The target is an HD domain-containing protein from Catenibacterium.

Target sequence: MNVFSGHRIDPLHIKEEDIYLEDIAHALSLLCRGNGHIKYFYSVAQHSLNCAKEAQRRGYSKHVVLSCLFHDASETYMSDLITPIKKQMKEYQVIEDQLLETIFQAFHIQLRSI

Starting minibinder sequence: MSARERRALVDGYGARAVALLKERLRRGEPIGEESAREIVREAFGSAGPKYRRMPRQVFDSVLFQVVAIDLLRNQ

A model of the two together, with the target as the first chain:
């Protein structure tokens, strides 16, 4: 697939060196929340920013705030499925989890605080 | 707007916003979502009248990057 930064990547074999912040920010700012059913456009980027803001307001660690900001970053490369449908697709969940892990590794974000 | 035009806007305002972020960090100011929004508004305001018609996506994209850069530098 061709990404916003102009790189060509294989979405089934994404490596840390394939991941750029500008591609994530661009894609998430164009992806809508609510599967198109929210009355006004509400981007995944704006949602992610609001999640990070709430975590920061609650006094959570910078690691938790970062995790909130990036929690939907895999949607940059694979879009999103609503939870009831995604729960029926185990391979999709595995690929999504692996991709999110790779993204967190690229930015040196701990996936789990333990 | 074409993808090339959108990229050029994101890169240009992104560079301005990062410069303003660095200045606030040098002054020891806390960075939160509201402060990041102010930084991005200031960067876009320096573009003059065209700022008022900035696509929401460009704003969200630059804001996400500014917030991410601030948080990542402290890891």
């Amino acid at each position: 697939m061709n990404v916003f930064s102009g790189h060509r990547i294989d979405p089934l074999h994404i490596k840390e060196e394939d991941i750029y912040l500008e591609d994530i920010a661009h894609a998430l700012s164009l992806l809508c929340r609510g599967n198109g059913h929210i009355k006004y456009f509400y981007s995944v980027a704006q949602h992610s920013l609001n999640c990070a803001k709430e975590a920061q307001r609650r006094g959570y660690s910078k690691h938790v705030v970062l995790s909130c900001l990036f929690h939907d970053a895999s949607e940059t490369y694979m879009s999103d499925l609503i939870t009831p449908i995604k729960k029926q697709m185990k391979e999709y969940q595995v690929i999504e989890d692996q991709l999110l892990e790779t993204i967190f590794q690229a930015f040196h974000i701990q996936l789990r605080s333990i | 707007m074409s993808a090339r035009e959108r990229r050029a806007l994101v890169d240009g305002y992104g560079a301005r916003a990062v410069a303003l972020l660095k200045e606030r960090l040098r002054r020891g100011e806390p960075i939160g979502e509201e402060s990041a929004r102010e930084i991005v508004r200031e960067a876009f305001g320096s573009a003059g009248p065209k700022y008022r018609r900035m696509p929401r996506q460009v704003f969200d994209s630059v804001l996400f990057q500014v917030v991410a850069i601030d948080l990542l530098r402290n890891q």

Every structure and binding change described here is a computer prediction, and none has been measured.

## Design 1

Binder R56 hydrogen-bonds to target Q46, and binder A68 rests against target L21 and F70. True or false: R to L at position 56 with A to N at position 68 would boost predicted affinity.

Prediction: False; it drops sharply, and no reliable binding arrangement emerges. Asparagine may be too large and polar for its hydrophobic neighbours, but either mutation could be responsible. The starting sequence remains the working design.

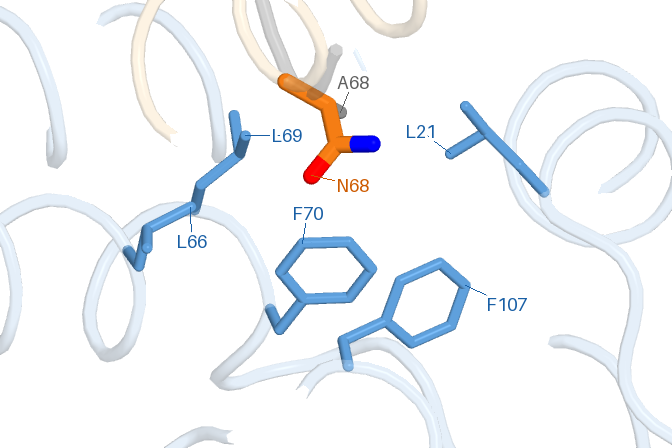
A to N at position 68 near target L21 and F70, with the old side chain gray, the new one orange and target residues blue. Throughout, dashed lines are the polar contacts of just the one model drawn; a bond that most other predictions lack is treated as absent in the text.

## Design 2

Binder E33 lies against target K53 and forms a salt bridge with it. If only gains in predicted binding count, does E to D at position 33 qualify?

Prediction: It doesn't; binding is about flat, and the mutation is dropped. The shorter aspartate keeps both the packing and the salt bridge, which likely explains the tie.

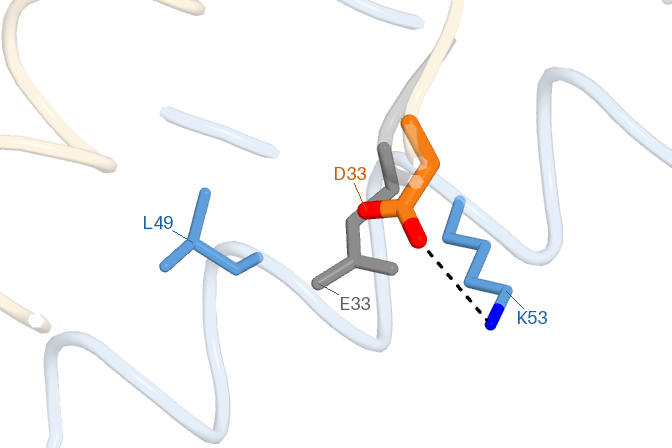
E to D at position 33, with target L49 and K53.

## Design 3

Binder R56 bonds to target Q46, while binder L71 contacts target V65 and L66. Is a variant with R to Y at position 56 and L to F at position 71 predicted to bind better?

Prediction: No, worse. Y56 finds no lasting partner, while F71 keeps the leucine's contacts and adds target Q56. The lost hydrogen bond or the added bulk could be the cost, and neither mutation is kept.

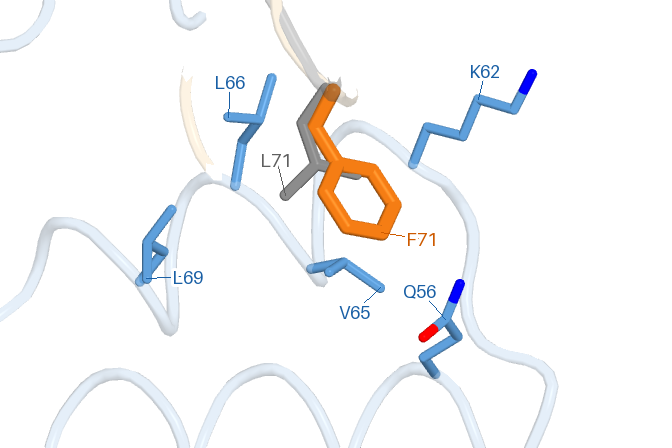
L to F at position 71, with target Q56, V65 and L66.

## Design 4

Binder F64 sits among target L21, I24, A25, L28, A45 and L69. True or false: F to H at position 64 would raise predicted affinity.

Prediction: False; it goes down, so F64 stays. Histidine reaches only A25, A45 and L69. Its smaller, more polar ring probably fills this hydrophobic pocket less well.

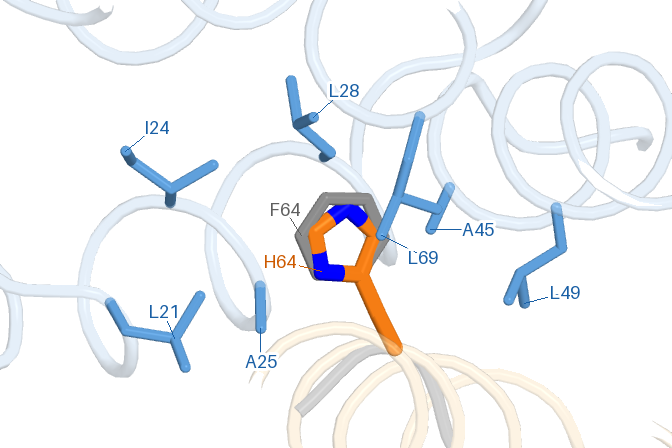
F to H at position 64, with target L21, I24, A25, L28, A45 and L69.

## Design 5

Binder R37 has no regular target partner, S61 grazes target A25, H26 and S29, and F64 fills the pocket. Do R to M at position 37, S to G at position 61 and F to R at position 64 together qualify as an improvement?

Prediction: They don't; modelled binding falls, and all are discarded. The binder docks differently, with R64 against target F104 and neither M37 nor G61 engaged. The pocket plausibly rejects a charge, though the mutations are not separated.

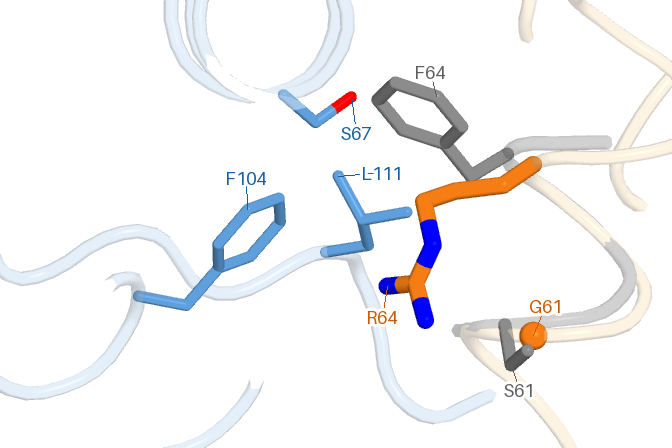
F to R at position 64 and S to G at position 61, with the old binder laid onto the new pose near target S67, F104 and L111.

## Design 6

Binder R6 only brushes target F4 and H26. Is the variant with R to I at position 6 predicted to be the better binder?

Prediction: No, it is predicted to be worse, and R6 stays. Isoleucine skims F4 alone. Such faint contacts do not readily explain the decline.

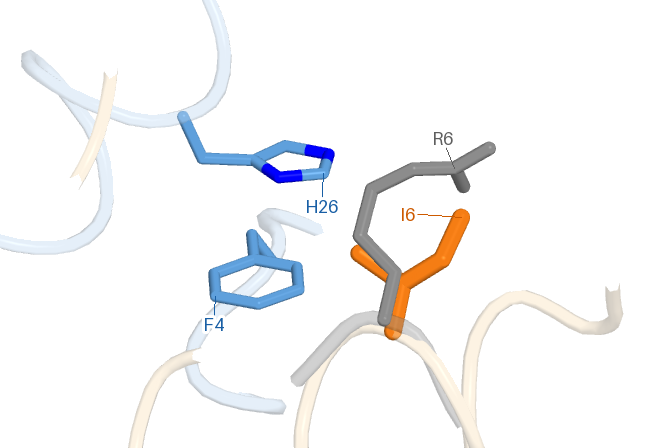
R to I at position 6, with target F4 and H26.

## Design 7

Binder R6 brushes target F4 and H26, L71 contacts target V65 and L66, and L72 contacts target L66, F107 and I109. True or false: R to K at position 6, L to A at position 71 and L to P at position 72 would boost affinity.

Prediction: False; computed affinity falls steeply, and the set is rejected. K6 has no steady partner, A71 retains only L66, and P72 meets target K62, which binder N74 loses. Reduced hydrophobic coverage and a helix-disrupting proline are both plausible causes.

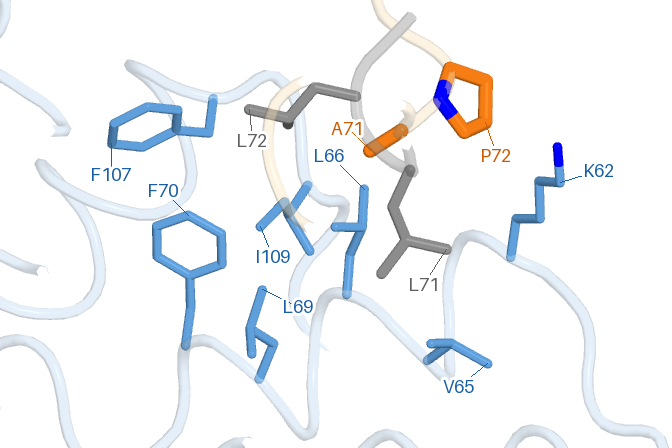
L to A at position 71 and L to P at position 72, with target K62, V65, L66, F107 and I109.

## Design 8

Binder R56 hydrogen-bonds to target Q46, and binder D70 makes no consistent target contact. Does R to Q at position 56 with D to N at position 70 make the cut for improved binding?

Prediction: It does; computed binding goes up, and this becomes the working design. Q56 only grazes Q46, N70 stays unengaged, and binder D60 now settles against Q46. The arginine's hydrogen bond appears dispensable, but neither mutation can be credited alone.

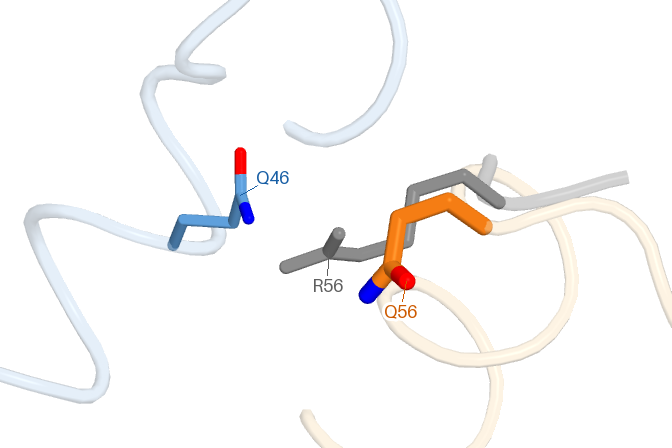
R to Q at position 56, with target Q46.

## Design 9

Binder R53 has no stable contact with the target. Is the variant with R to L at position 53 predicted to outperform the working design?

Prediction: No, it is predicted to bind less well, so R53 is retained. Leucine has no stable partner either, leaving the loss unexplained by contacts.

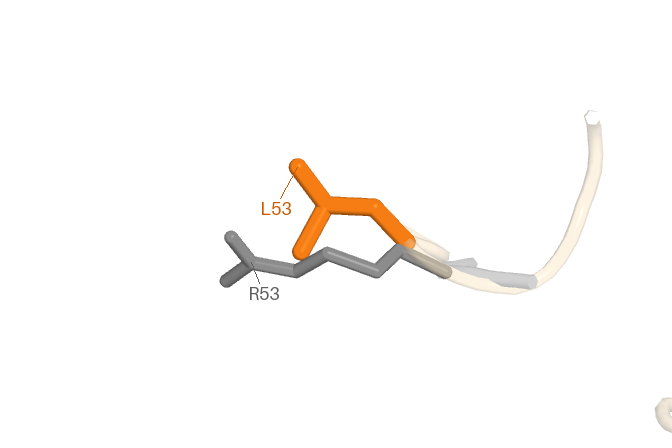
R to L at position 53, with no target residue close enough to draw.

## Design 10

Binder V10 leans on target F4, and binder L72 on target L66 and F107. True or false: V to I at position 10 with L to Y at position 72 would increase predicted affinity.

Prediction: False; it decreases, and the pair is dropped. I10 still meets F4, while Y72 keeps F107, leaves L66 and hydrogen-bonds to target H108. Binder F64 gains target F70 and binder Q75 bonds to target H63, but binder E33 loses its salt bridge. The new bonds may not repay the lost interactions.

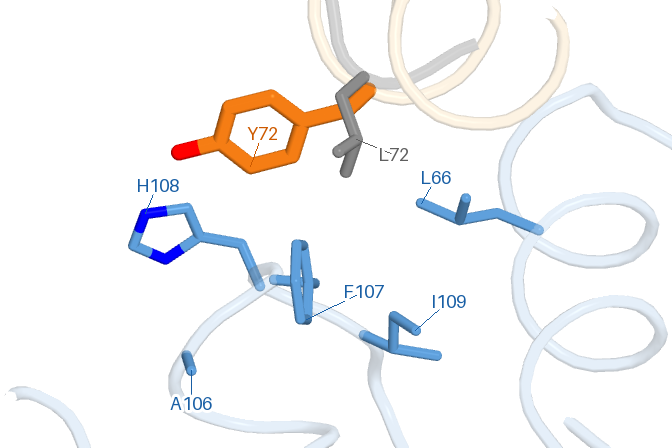
L to Y at position 72, with target L66, F107 and H108.

## Design 11

Binder E33 forms a salt bridge with target K53, E34 is unengaged, and S61 grazes target A25, H26 and S29. Do E to Q at position 33, E to D at position 34 and S to D at position 61 qualify as an improvement?

Prediction: They do; modelled binding rises, giving a new working design. Q33 still lies against K53, D34 takes over the salt bridge, and D61 contacts A25. Binder Q57 gains target F41 and binder D60 gains target S29, although binder V10 leaves target F4. A closer fit around position 60 may help, but the credit cannot be divided.

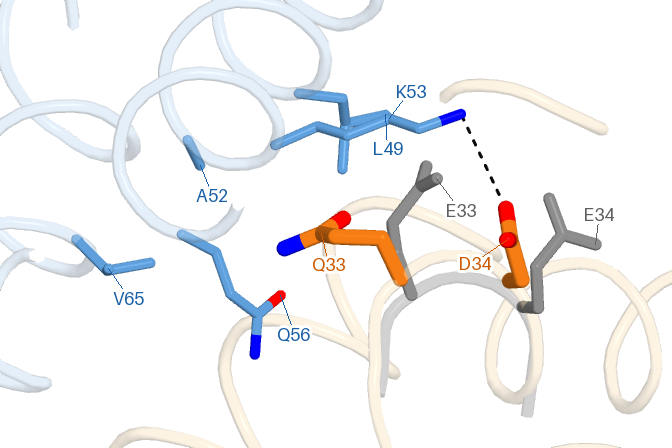
E to Q at position 33 and E to D at position 34, with target L49, K53 and Q56.

## Design 12

Binder D34 now holds the salt bridge to target K53. Is the variant with D to G at position 34 predicted to be the better binder?

Prediction: No, it is predicted to be comparable, and D34 stays. The bridge disappears and binder F64 loses target F70, which suggests that neither contact contributes much.

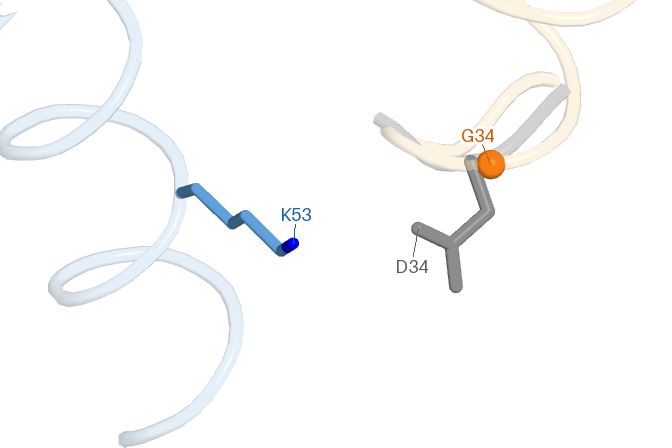
D to G at position 34, with target K53.

## Design 13

Binder Q57 makes a backbone hydrogen bond with target S29 and lies against S29, L30 and F41. True or false: Q to E at position 57 would boost predicted affinity.

Prediction: False; it stays roughly level, and Q57 is kept. Glutamate contacts only L30, so the S29 and F41 interactions seem to be optional.

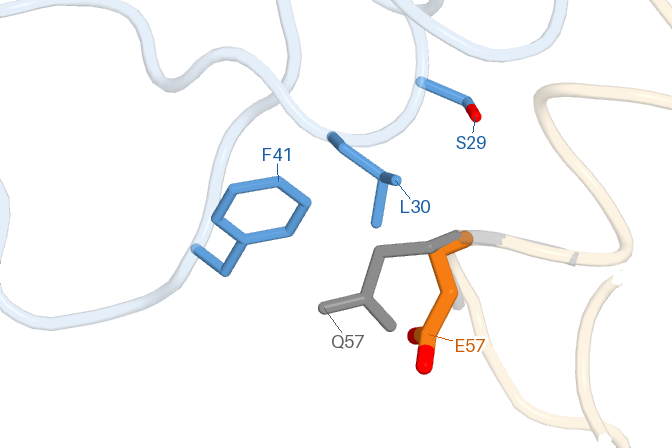
Q to E at position 57, with target S29, L30 and F41.

## Design 14

Binder R6 now contacts target L30, and L72 contacts target L66 and F107. Binder Q75 touches L66 and hydrogen-bonds to the backbone of target F107 and H108. Do R to E at position 6, L to M at position 72 and Q to N at position 75 make the cut?

Prediction: They don't; expected binding falls a long way, and none is kept. E6 merely brushes target H26, M72 preserves the leucine's contacts, and the shorter N75 loses the backbone bonds. Looser contact at both ends of the binder may be responsible, though no mutation is isolated.

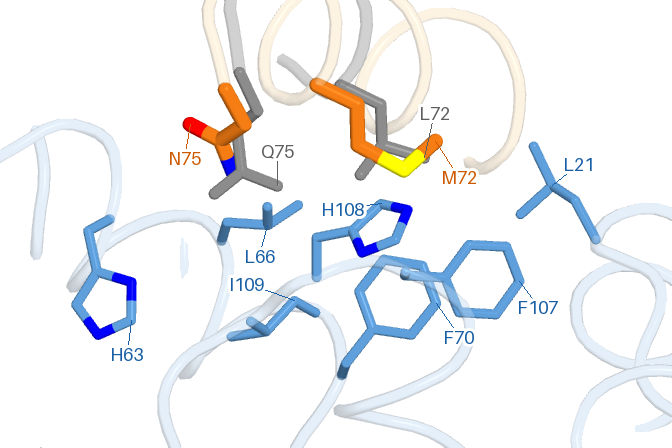
Q to N at position 75 and L to M at position 72, with target L66, F107 and H108.

## Design 15

Binder L63 rests on target L49, and binder A68 on target L21 and F70. Is a variant with L to F at position 63 and A to Y at position 68 predicted to bind better?

Prediction: No, far worse, and it is discarded. No dependable complex is predicted. The aromatic rings probably crowd the helix away from the target. As in design 1, position 68 is enlarged, but again alongside another mutation.

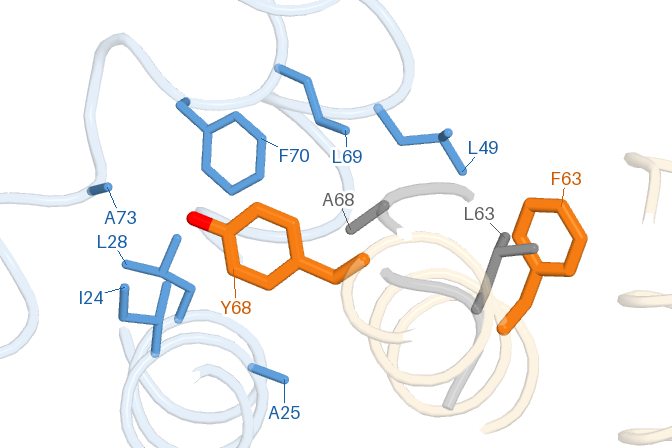
A to Y at position 68 and L to F at position 63, with target L28, L49, L69 and F70.

## Design 16

Binder Q75 touches target L66 and bonds to the backbone of target F107 and H108. True or false: Q to Y at position 75 would raise predicted affinity.

Prediction: False; it is about unchanged, so Q75 remains. Tyrosine spreads across target K62, H63, L66, H108 and I109 and hydrogen-bonds to H63, perhaps just offsetting the lost backbone bonds.

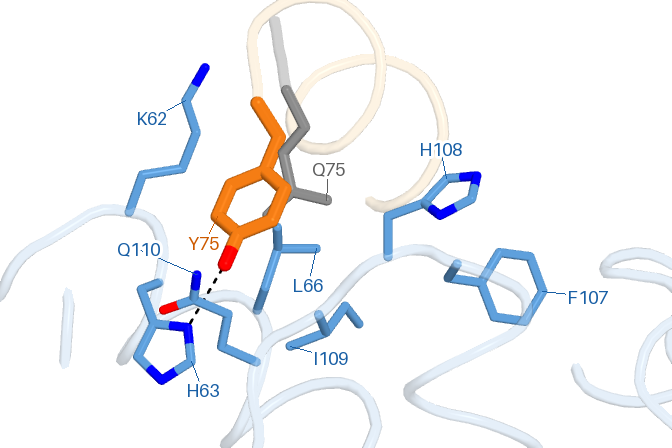
Q to Y at position 75, with target K62, H63, L66, H108 and I109.

## Design 17

Binder P55, in the third helix, has no regular target partner. Does P to Y at position 55 qualify as an improvement?

Prediction: It qualifies; computed binding goes up, and Y55 joins the working design despite having no steady target contact. The first helix shifts its contacts: binder R7 leaves target F4, R7 and V10 replace R6 on target L30, and D11 hydrogen-bonds to target H26. Replacing the rigid proline may let the helices settle differently.

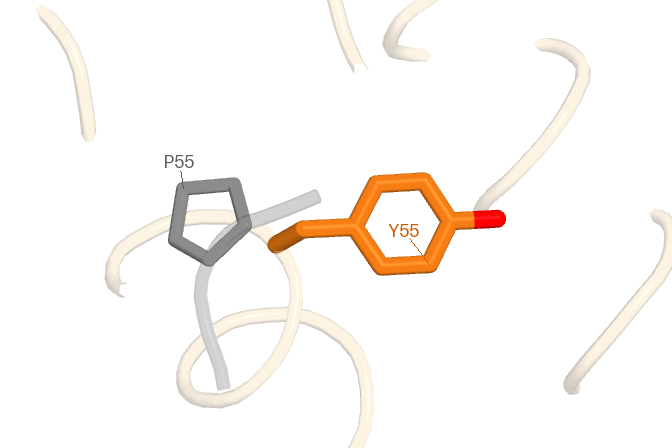
P to Y at position 55, with no target residue close enough to draw.

## Design 18

Binder D61 lies against target A25 and H26 and hydrogen-bonds to H26. Is the variant with D to S at position 61 predicted to be the better binder?

Prediction: Yes, it is predicted to be better and becomes the working design. The restored serine keeps A25 and bonds to the H26 backbone, while binder Q57 gains packing against target S29. A small, neutral side chain may fit more easily here, so design 11 may have improved despite its D61.

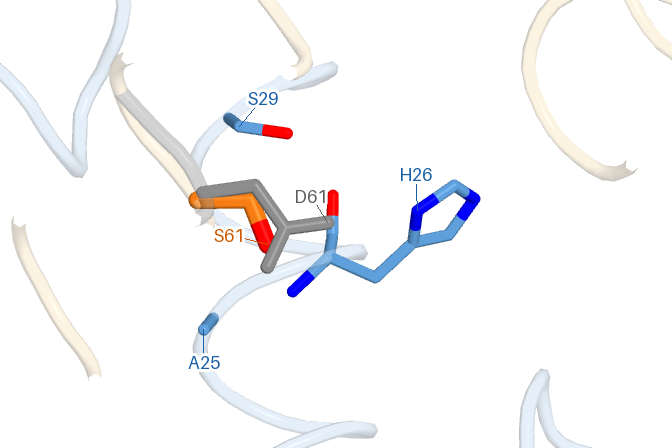
D to S at position 61, with target A25, H26 and S29.

## Design 19

Binder D11 hydrogen-bonds to target H26, L63 contacts target L49, and F64 fills the hydrophobic pocket. True or false: D to E at position 11, L to V at position 63 and F to N at position 64 would boost affinity.

Prediction: False; modelled affinity drops sharply, and the set is rejected. E11 loses the hydrogen bond, V63 keeps L49, and N64 trades its packing for a bond to the backbone of target A45. Emptying the pocket is a likely contributor, consistent with design 4.

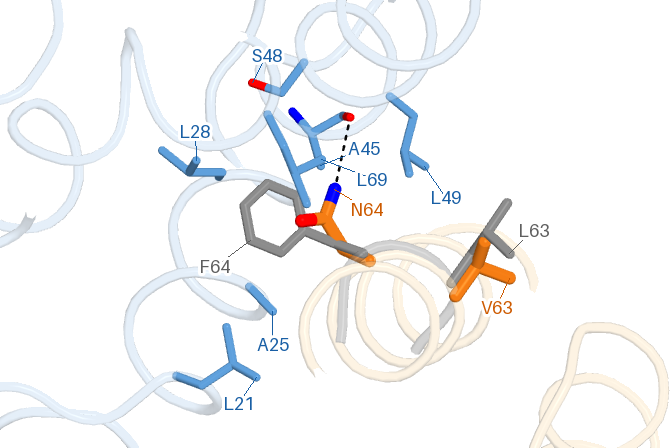
F to N at position 64 and L to V at position 63, with target L21, A25, A45, L49 and L69.

## What the target wants

Design 18 is the best overall, predicted to bind far better than the start through a confidently modelled interface. It carries the new residues Q33, D34, Y55, Q56 and N70.

Final sequence: MSARERRALVDGYGARAVALLKERLRRGEPIGQDSAREIVREAFGSAGPKYRRMYQQVFDSVLFQVVAINLLRNQ

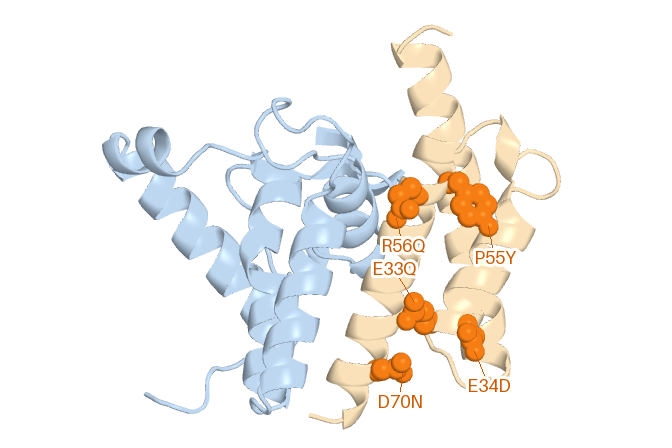
The final complex, with the target pale blue, the binder pale orange and side chains that differ from the start as orange spheres.

The predictions favor a hydrophobic face on the binder's third helix. The clearest requirement is F64, in the pocket lined by target L21, I24, A25, L28, A45 and L69. Around it, binder L63 and V67 cover target L49, a small A68 fits against target L21 and F70, and L71 and L72 cover target V65, L66 and F107. The evidence for keeping positions 63, 68, 71 and 72 comes only from combined mutations.

At the edges, the predictions favor serine over aspartate at binder position 61, tyrosine over proline at 55, and arginine over the hydrophobic residues tried at 6 and 53. Q56 and N70 are favored as a pair. Positions 34, 57 and 75 tolerate the substitutions tried, and the salt bridge to target K53 appears optional.

The predictions argue against polar or charged residues at binder position 64 and, less directly, against extra bulk at 63 and 68 or proline at 72.